Scientist: A tryptophan sits on the sheet of our target, leucine-rich repeat-containing protein 27 from Cyprinoidei, facing a 65-residue minibinder with one strand and two helices.

The target is MLQLNMSELHLSLDYELEERAERGASADMLCMSKRALKNISASVLNMTHLKSLYLEGNEISSLPERFFSNLSSLVWLDVRNNRLTGLPAAIGQHRCLKTLLLEGNPISALPPELGHVITLKALSLRKCPLMFPPQDVVGRGLPAILHYLRASQLGEEFPVVEKLRLSELDQCEEDEPEIRRFQELRRRMIQMERAELGSDGDGGTRTPSIRSCRTGSHHET

The starting binder is MIVEIDIEELEEQLKQARKDFRDLKENSGLSPDDPAYQEEYTELRDDVFLLEALIAVAKRAEAAQ

This is the structural model for those sequences.
């Protein structure tokens, strides 16, 4: 059992979190969310083995032309709530990307080359002012989006009838058990947070829950 | 205020948080573009990073004593 002053712990933790965010805590995962970034540094682009990149809540207006060719191992890209107006056409050469979270960006058009990313399993487009593909295509889900983008690059339109079968559309994927699992995880975390806060307020005789430490304002600054 | 830290307990919490994060990403059956998924994913991601940092800080403090 280690005893620490909470104020000293808080300061050391804030410093460690900043250092880890700047240098990457994992060789294949980097989190730089909510850092007021306006661009992506060359040091990030040189992390060519990166599999997960979290950039949510920044001010990035464009991805560099070499972004996808440099980060060729990327599987998970979270750029939600940025200022992106589009994606580089080079995304079409990417062979590993499975999840692309674009929510809350001022993107009006997806590049037709995105249609060639056959590995893509999830694409978040909420709160994007998309004009292309058309909203009825977007509403039919990811397979319809990718198919439309490929067809538009070839100058063809496919009949809507062949794409409107409900069995062929990507349906809502939530299973009731999986939603309940997430709700149970959240309940456990809340219970741990209340146990830490309710045990003594500020005297602390137990290892603090990470949720209790994170719900304080000091973790978000 | 004085806090008692059990590093073994924190490492077990980290092991569980990493498992939960992986399970959400790989085994949940939910779409990553679902708002409920994104809220939980963000919280688990941040928990993993925070636990890693906390354990590092605690281990350095233990070595200094």
């Amino acid at each position: 059992m280690l005893q620490l002053n909470m104020s000293e712990l808080h300061l050391s933790l804030d410093y460690e979190l900043e250092e880890r965010a700047e240098r990457g805590a994992s060789a294949d995962m980097l989190c730089m969310s909510k850092r007021a970034l306006k661009n992506i540094s060359a040091s990030v682009l040189n992390m060519t083995h990166l599999k997960s990149l979290y950039l949510e809540g920044n001010e990035i207006s464009s991805l560099p032309e070499r972004f996808f060719s440099n980060l060729s191992s990327l599987v998970w890209l979270d750029v939600r709530n940025n200022r992106l107006t589009g994606l580089p056409a080079a995304i079409g050469q990417h062979r590993c990307l499975k999840t692309l979270l674009l929510e809350g960006n001022p993107i009006s058009a997806l590049p037709p080359e995105l249609g060639h990313v056959i590995t893509l399993k999830a694409l978040s487009l909420r709160k994007c002012p998309l004009m292309f593909p058309p909203q009825d295509v977007v509403g039919r889900g990811l397979p319809a989006i990718l198919h439309y983008l490929r067809a538009s690059q070839l100058g063809e339109e496919f009949p809507v009838v062949e794409k409107l079968r409900l069995s062929e559309l990507d349906q809502c994927e939530e299973d009731e058990p999986e939603i309940r699992r997430f709700q149970e995880l959240r309940r456990r975390m809340i219970q741990m947070e209340r146990a830490e806060l309710g045990s003594d307020g500020d005297g602390g005789t137990r290892t603090p829950s990470i949720r209790s430490c994170r719900t304080g304002s000091h973790h978000e600054t | 205020m004085i806090v008692e830290i059990d590093i073994e307990e924190l490492e077990e919490q980290l092991k569980q948080a990493r498992k939960d994060f992986r399970d959400l990403k790989e085994n949940s059956g939910l779409s990553p573009d679902d708002p409920a998924y994104q809220e939980e994913y963000t919280e688990l991601r941040d928990d993993v990073f925070l636990l890693e940092a906390l354990i590092a800080v605690a281990k350095r403090a233990e070595a200094a004593q």

Colleague: That is target W76. Every structure and binding effect here comes from computation rather than measurement. Each round makes swaps in the parent, the best binder so far.

Scientist: What do F21L in the first helix and E40K in the second do?

Colleague: Predicted affinity falls. In the parent, F21 rests against target Y54 and E40 grazes target F182. Losing the aromatic pairing may hurt, but the variant has no reliable modelled placement.

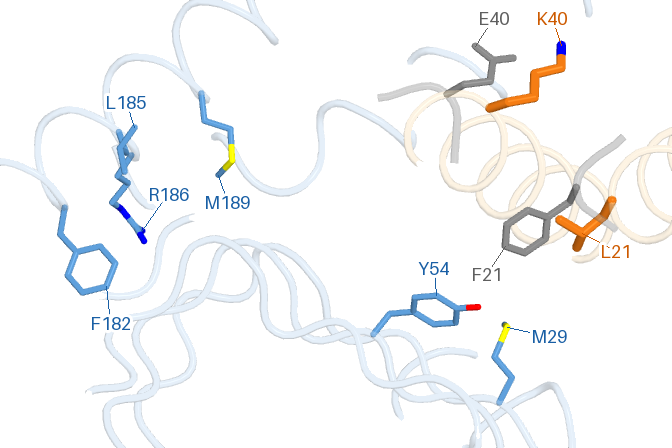
F21L and E40K near target Y54 and F182, with old side chains gray, new ones orange and target residues blue. Dashes in these pictures mark polar contacts in a single prediction; the text counts only contacts that most of the models share.

Scientist: And E4D in the strand, with E39Q and L50Q in the second helix?

Colleague: That design is predicted to bind far more weakly, and its contacts are uncertain. E4 originally hydrogen-bonds to target Q3, E39 has no steady partner, and L50 meets target L13 and H219. Polar glutamine may suit that leucine contact poorly.

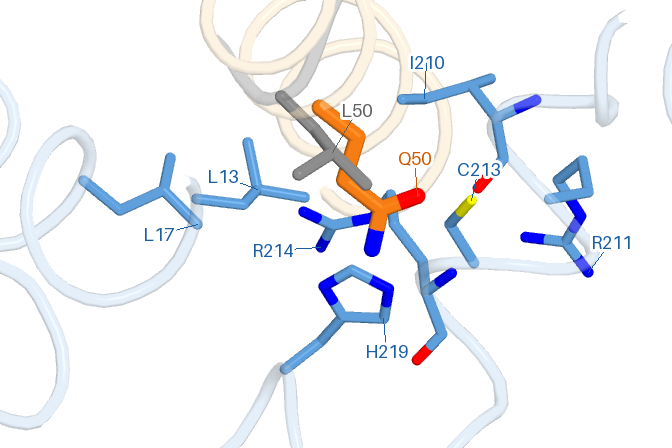
L50Q overlaid on the parent's pose, near target L13 and H219.

Scientist: What about E40K with E52K, both in the second helix?

Colleague: The calculation disfavors them and cannot settle the complex. The glutamates only brush target F182 and R20, respectively. Two charge reversals might be unwelcome among the target's arginines.

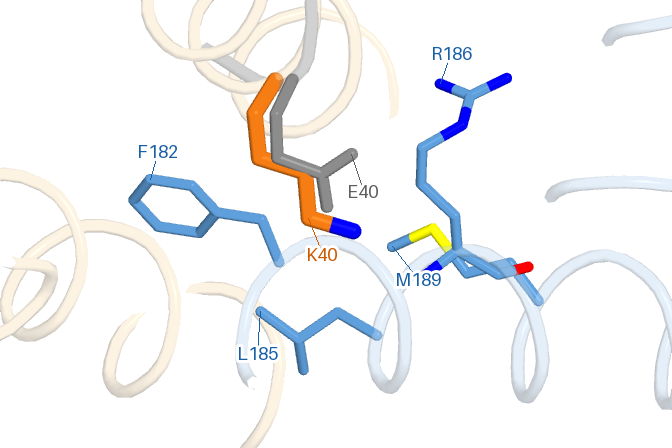
E40K overlaid on the parent's pose, near target F182 and R186.

Scientist: How about E4T, with G29R in the loop between the helices?

Colleague: Predicted affinity rises, making this the parent. T4 touches target M1 instead of bonding to Q3. Where glycine had no steady contact, R29 reaches target E173 and E174, plausibly a good charge match. Either swap could be responsible.

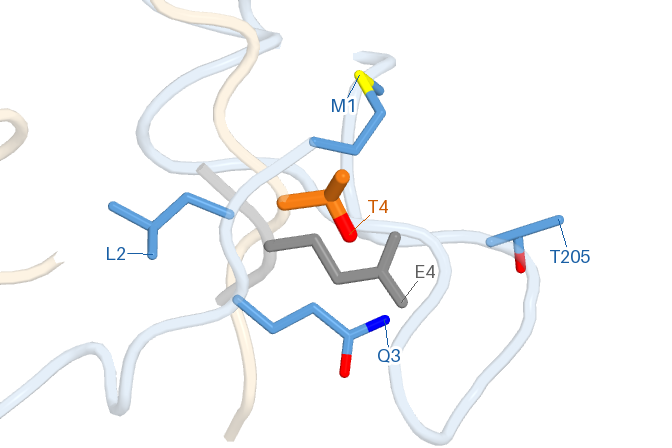
E4T beside target M1 and Q3.

Scientist: Next, D20I and K25S in the first helix, plus S28R in the loop?

Colleague: Binding is far less likely, by the model. Only K25 has steady partners beforehand, hydrogen-bonding to target Y54 and lying against W76. Serine is probably too short for that, though the new contacts are unresolved.

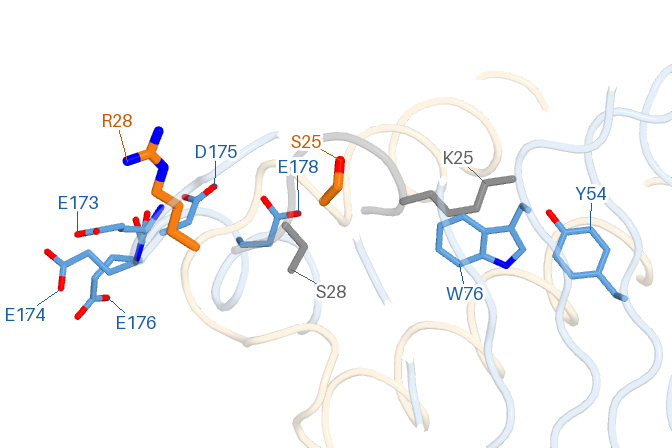
K25S and S28R overlaid on the parent's pose, near target Y54, W76 and E178.

Scientist: What of P32V in the loop, with A36L and L50F in the second helix?

Colleague: This is predicted to bind more tightly and becomes the parent. V32 keeps target A122 and trades S124 for L101. F50 leaves target L13 for the hydrophobic L185, M189 and I210, while position 36 still lacks a steady partner. The binder also shifts, and its D33 loses hydrogen bonds to the target backbone. Better nonpolar packing may outweigh that loss.

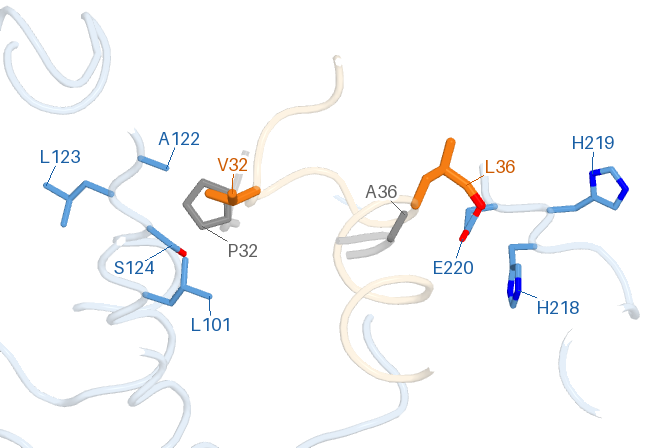
P32V and A36L, with target L101, A122 and S124.

Scientist: And Y41K with E62R, along the second helix?

Colleague: Predicted affinity falls sharply, leaving no dependable structure. Y41 nestles among target Y54, W76, D78, R80 and L101, hydrogen-bonding to W76 and D78. Lysine probably cannot replace that ring and hydroxyl, although E62's contact with target L2 is also at stake.

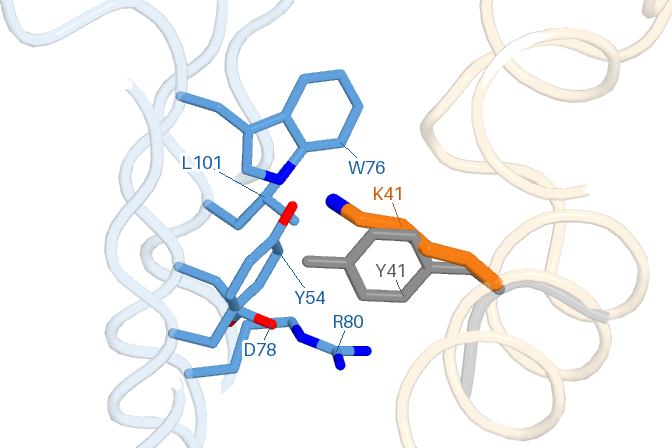
Y41K overlaid on the parent's pose, among target Y54, W76 and D78.

Scientist: What happens with D34N in the loop, E40M and the reversal F50L?

Colleague: The calculation favors them, so all carry forward. Position 40 goes from no steady contact to lying against target F182, L185, R186 and M189, a largely oily patch that should suit methionine. L50 gives up target L185 and M189, keeps I210, and meets L13 and R214. Position 34 stays unengaged. The binder shifts and its D20 gains a salt bridge with target R188, so M40 cannot take sole credit.

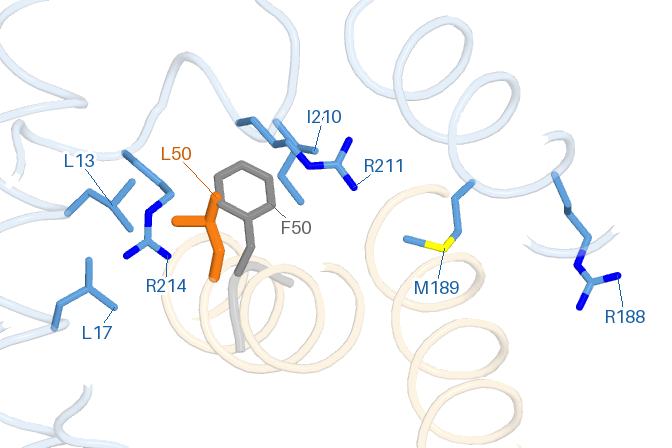
F50L near target L13, I210 and R214.

Scientist: How do L30M in the loop and Y37V in the second helix fare?

Colleague: They are predicted to bind more weakly. M30 keeps target E178 and F182 and adds D175 and I179, while V37 still touches F182. Those contacts don't explain the drop, though binder D47 loses its salt bridge with target R211.

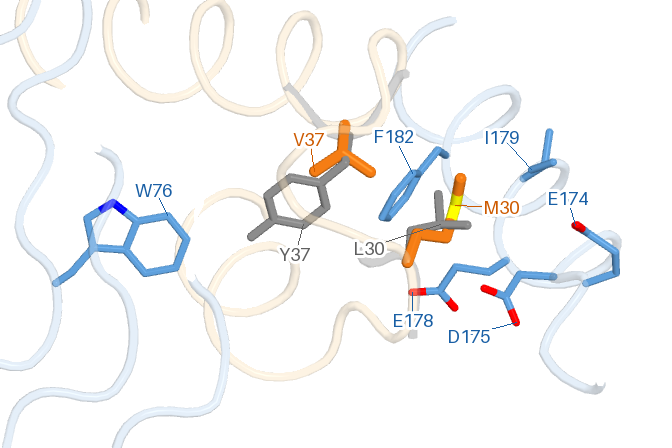
L30M and Y37V near target E178, I179 and F182.

Scientist: Then D6N and R29S in loops, with Q38W in the second helix?

Colleague: They are strongly disfavored by the calculation, with no clear docking arrangement. In the parent, D6 touches target M1, R29 forms a salt bridge with target D175, and Q38 hydrogen-bonds to target R80 and E103. Removing the charge pair or crowding that polar site could be costly.

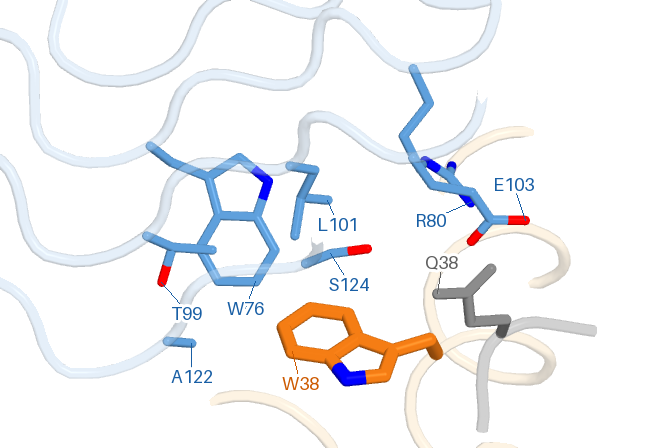
Q38W near target R80 and E103.

Scientist: What about the second-helix neighbors T42D and E43Q?

Colleague: Predicted affinity rises, giving a new parent. D42 turns a hydrogen bond with target R80 into a salt bridge. Q43 surrenders salt bridges with target R186 and R211 and instead leans on M189 and R211. Some hydrogen bonds vanish elsewhere, so the negative charge may simply be better placed at 42, though neither swap is isolated.

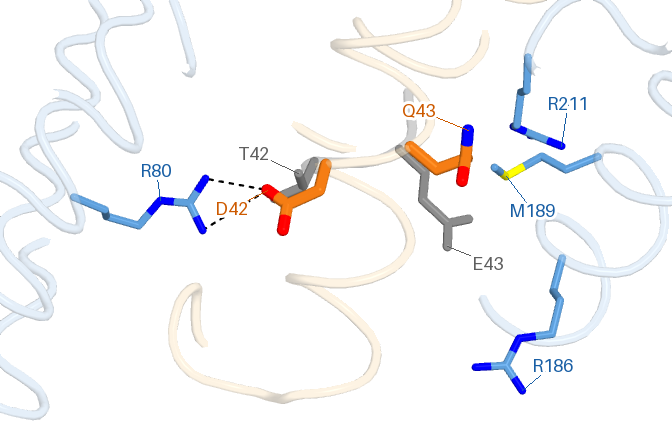
T42D and E43Q with target R80, M189 and R211.

Scientist: And K25R, D33G and L36Q, in and around the connecting loop?

Colleague: By the model, that variant is much less likely to bind, and its placement is uncertain. Beforehand, K25 meets target Y54 and W76, D33 hydrogen-bonds to target S124, and L36 now touches target F182. Glycine may loosen the loop, while arginine and glutamine may fit those aromatic neighbors poorly.

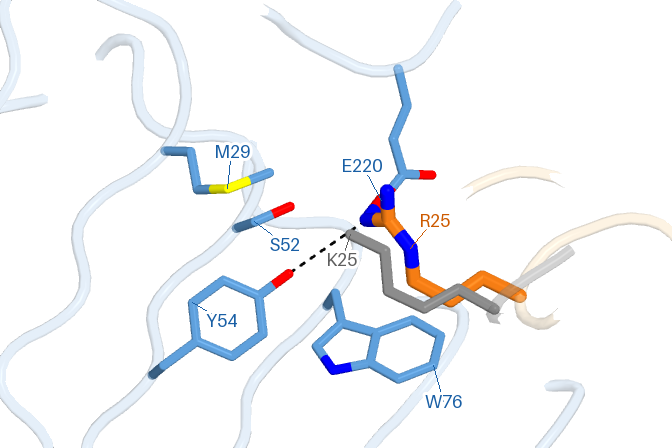
K25R beside target Y54 and W76.

Scientist: Suppose the round brings I5W in the strand, L36Y and Y41W?

Colleague: Predicted affinity drops steeply. I5 pairs with the backbone of target L2 and touches L4, L36 meets target F182, and Y41 bonds to target W76 and D78. No trustworthy complex emerges, but the larger rings may not fit, and tryptophan lacks tyrosine's hydroxyl.

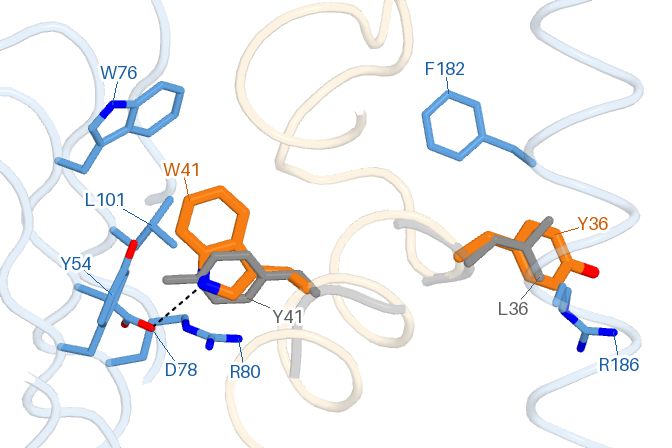
Y41W and L36Y with target W76, D78 and F182.

Scientist: What comes of F21V, Q38E and Y41I?

Colleague: The design is predicted to bind far more weakly, with its geometry unresolved. F21 normally covers target M29 and Y54, and Q38 bonds to target E103, which glutamate might repel. Isoleucine also cannot make Y41's side-chain hydrogen bonds.

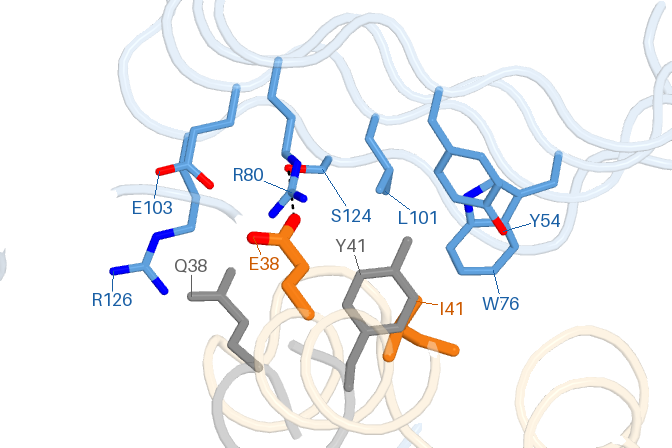
Y41I and Q38E near target W76, R80 and E103.

Scientist: And F49Y with A58W in the second helix?

Colleague: The calculation disfavors the pair. Y49 hydrogen-bonds to the backbone of target C31 and reaches L17 and R20, but leaves M29, L30 and Y54. W58 rests on target L2, which alanine only skims. The lost hydrophobic contacts, including binder M40's with target F182, may outweigh the gains.

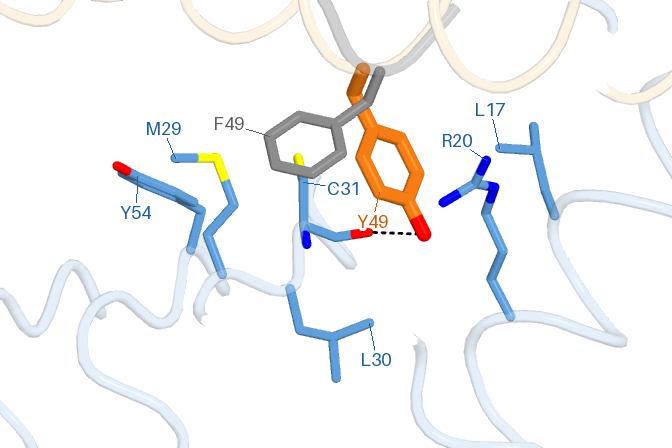
F49Y among target L17, M29, C31 and Y54.

Scientist: Which design is best overall?

Colleague: The one carrying E4T, G29R, P32V, D34N, A36L, E40M, T42D and E43Q. It is predicted to bind far more tightly than the start, with a confidently modelled interface.

Its sequence is MIVTIDIEELEEQLKQARKDFRDLKENSRLSVDNPLYQEMYDQLRDDVFLLEALIAVAKRAEAAQ

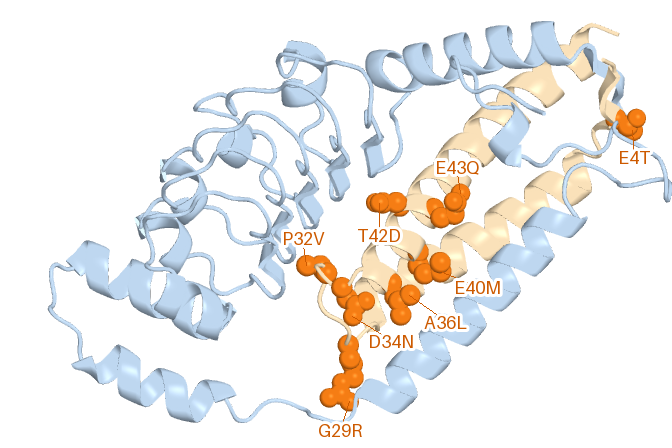
The final complex, with the target pale blue, the binder pale orange and side chains that differ from the start as orange spheres.

Scientist: So what does this target want?

Colleague: The swaps come in groups, so individual preferences are inferences. The predictions favor a binder strand paired with the target's N-terminus, and tyrosine at 41 bonding to target W76 and D78, supported by binder F21, K25 and F49 around target Y54. They favor nonpolar side chains at binder 32, 40 and 50, with methionine at 40 facing target F182 and M189. Among polar contacts, they favor binder D42 against target R80, Q38 against target E103, and R29 by the target's acidic stretch. They disfavor designs that replace binder Y41, shrink F21, or put lysine at 40, glutamine at 50, or tryptophan or glutamate at 38.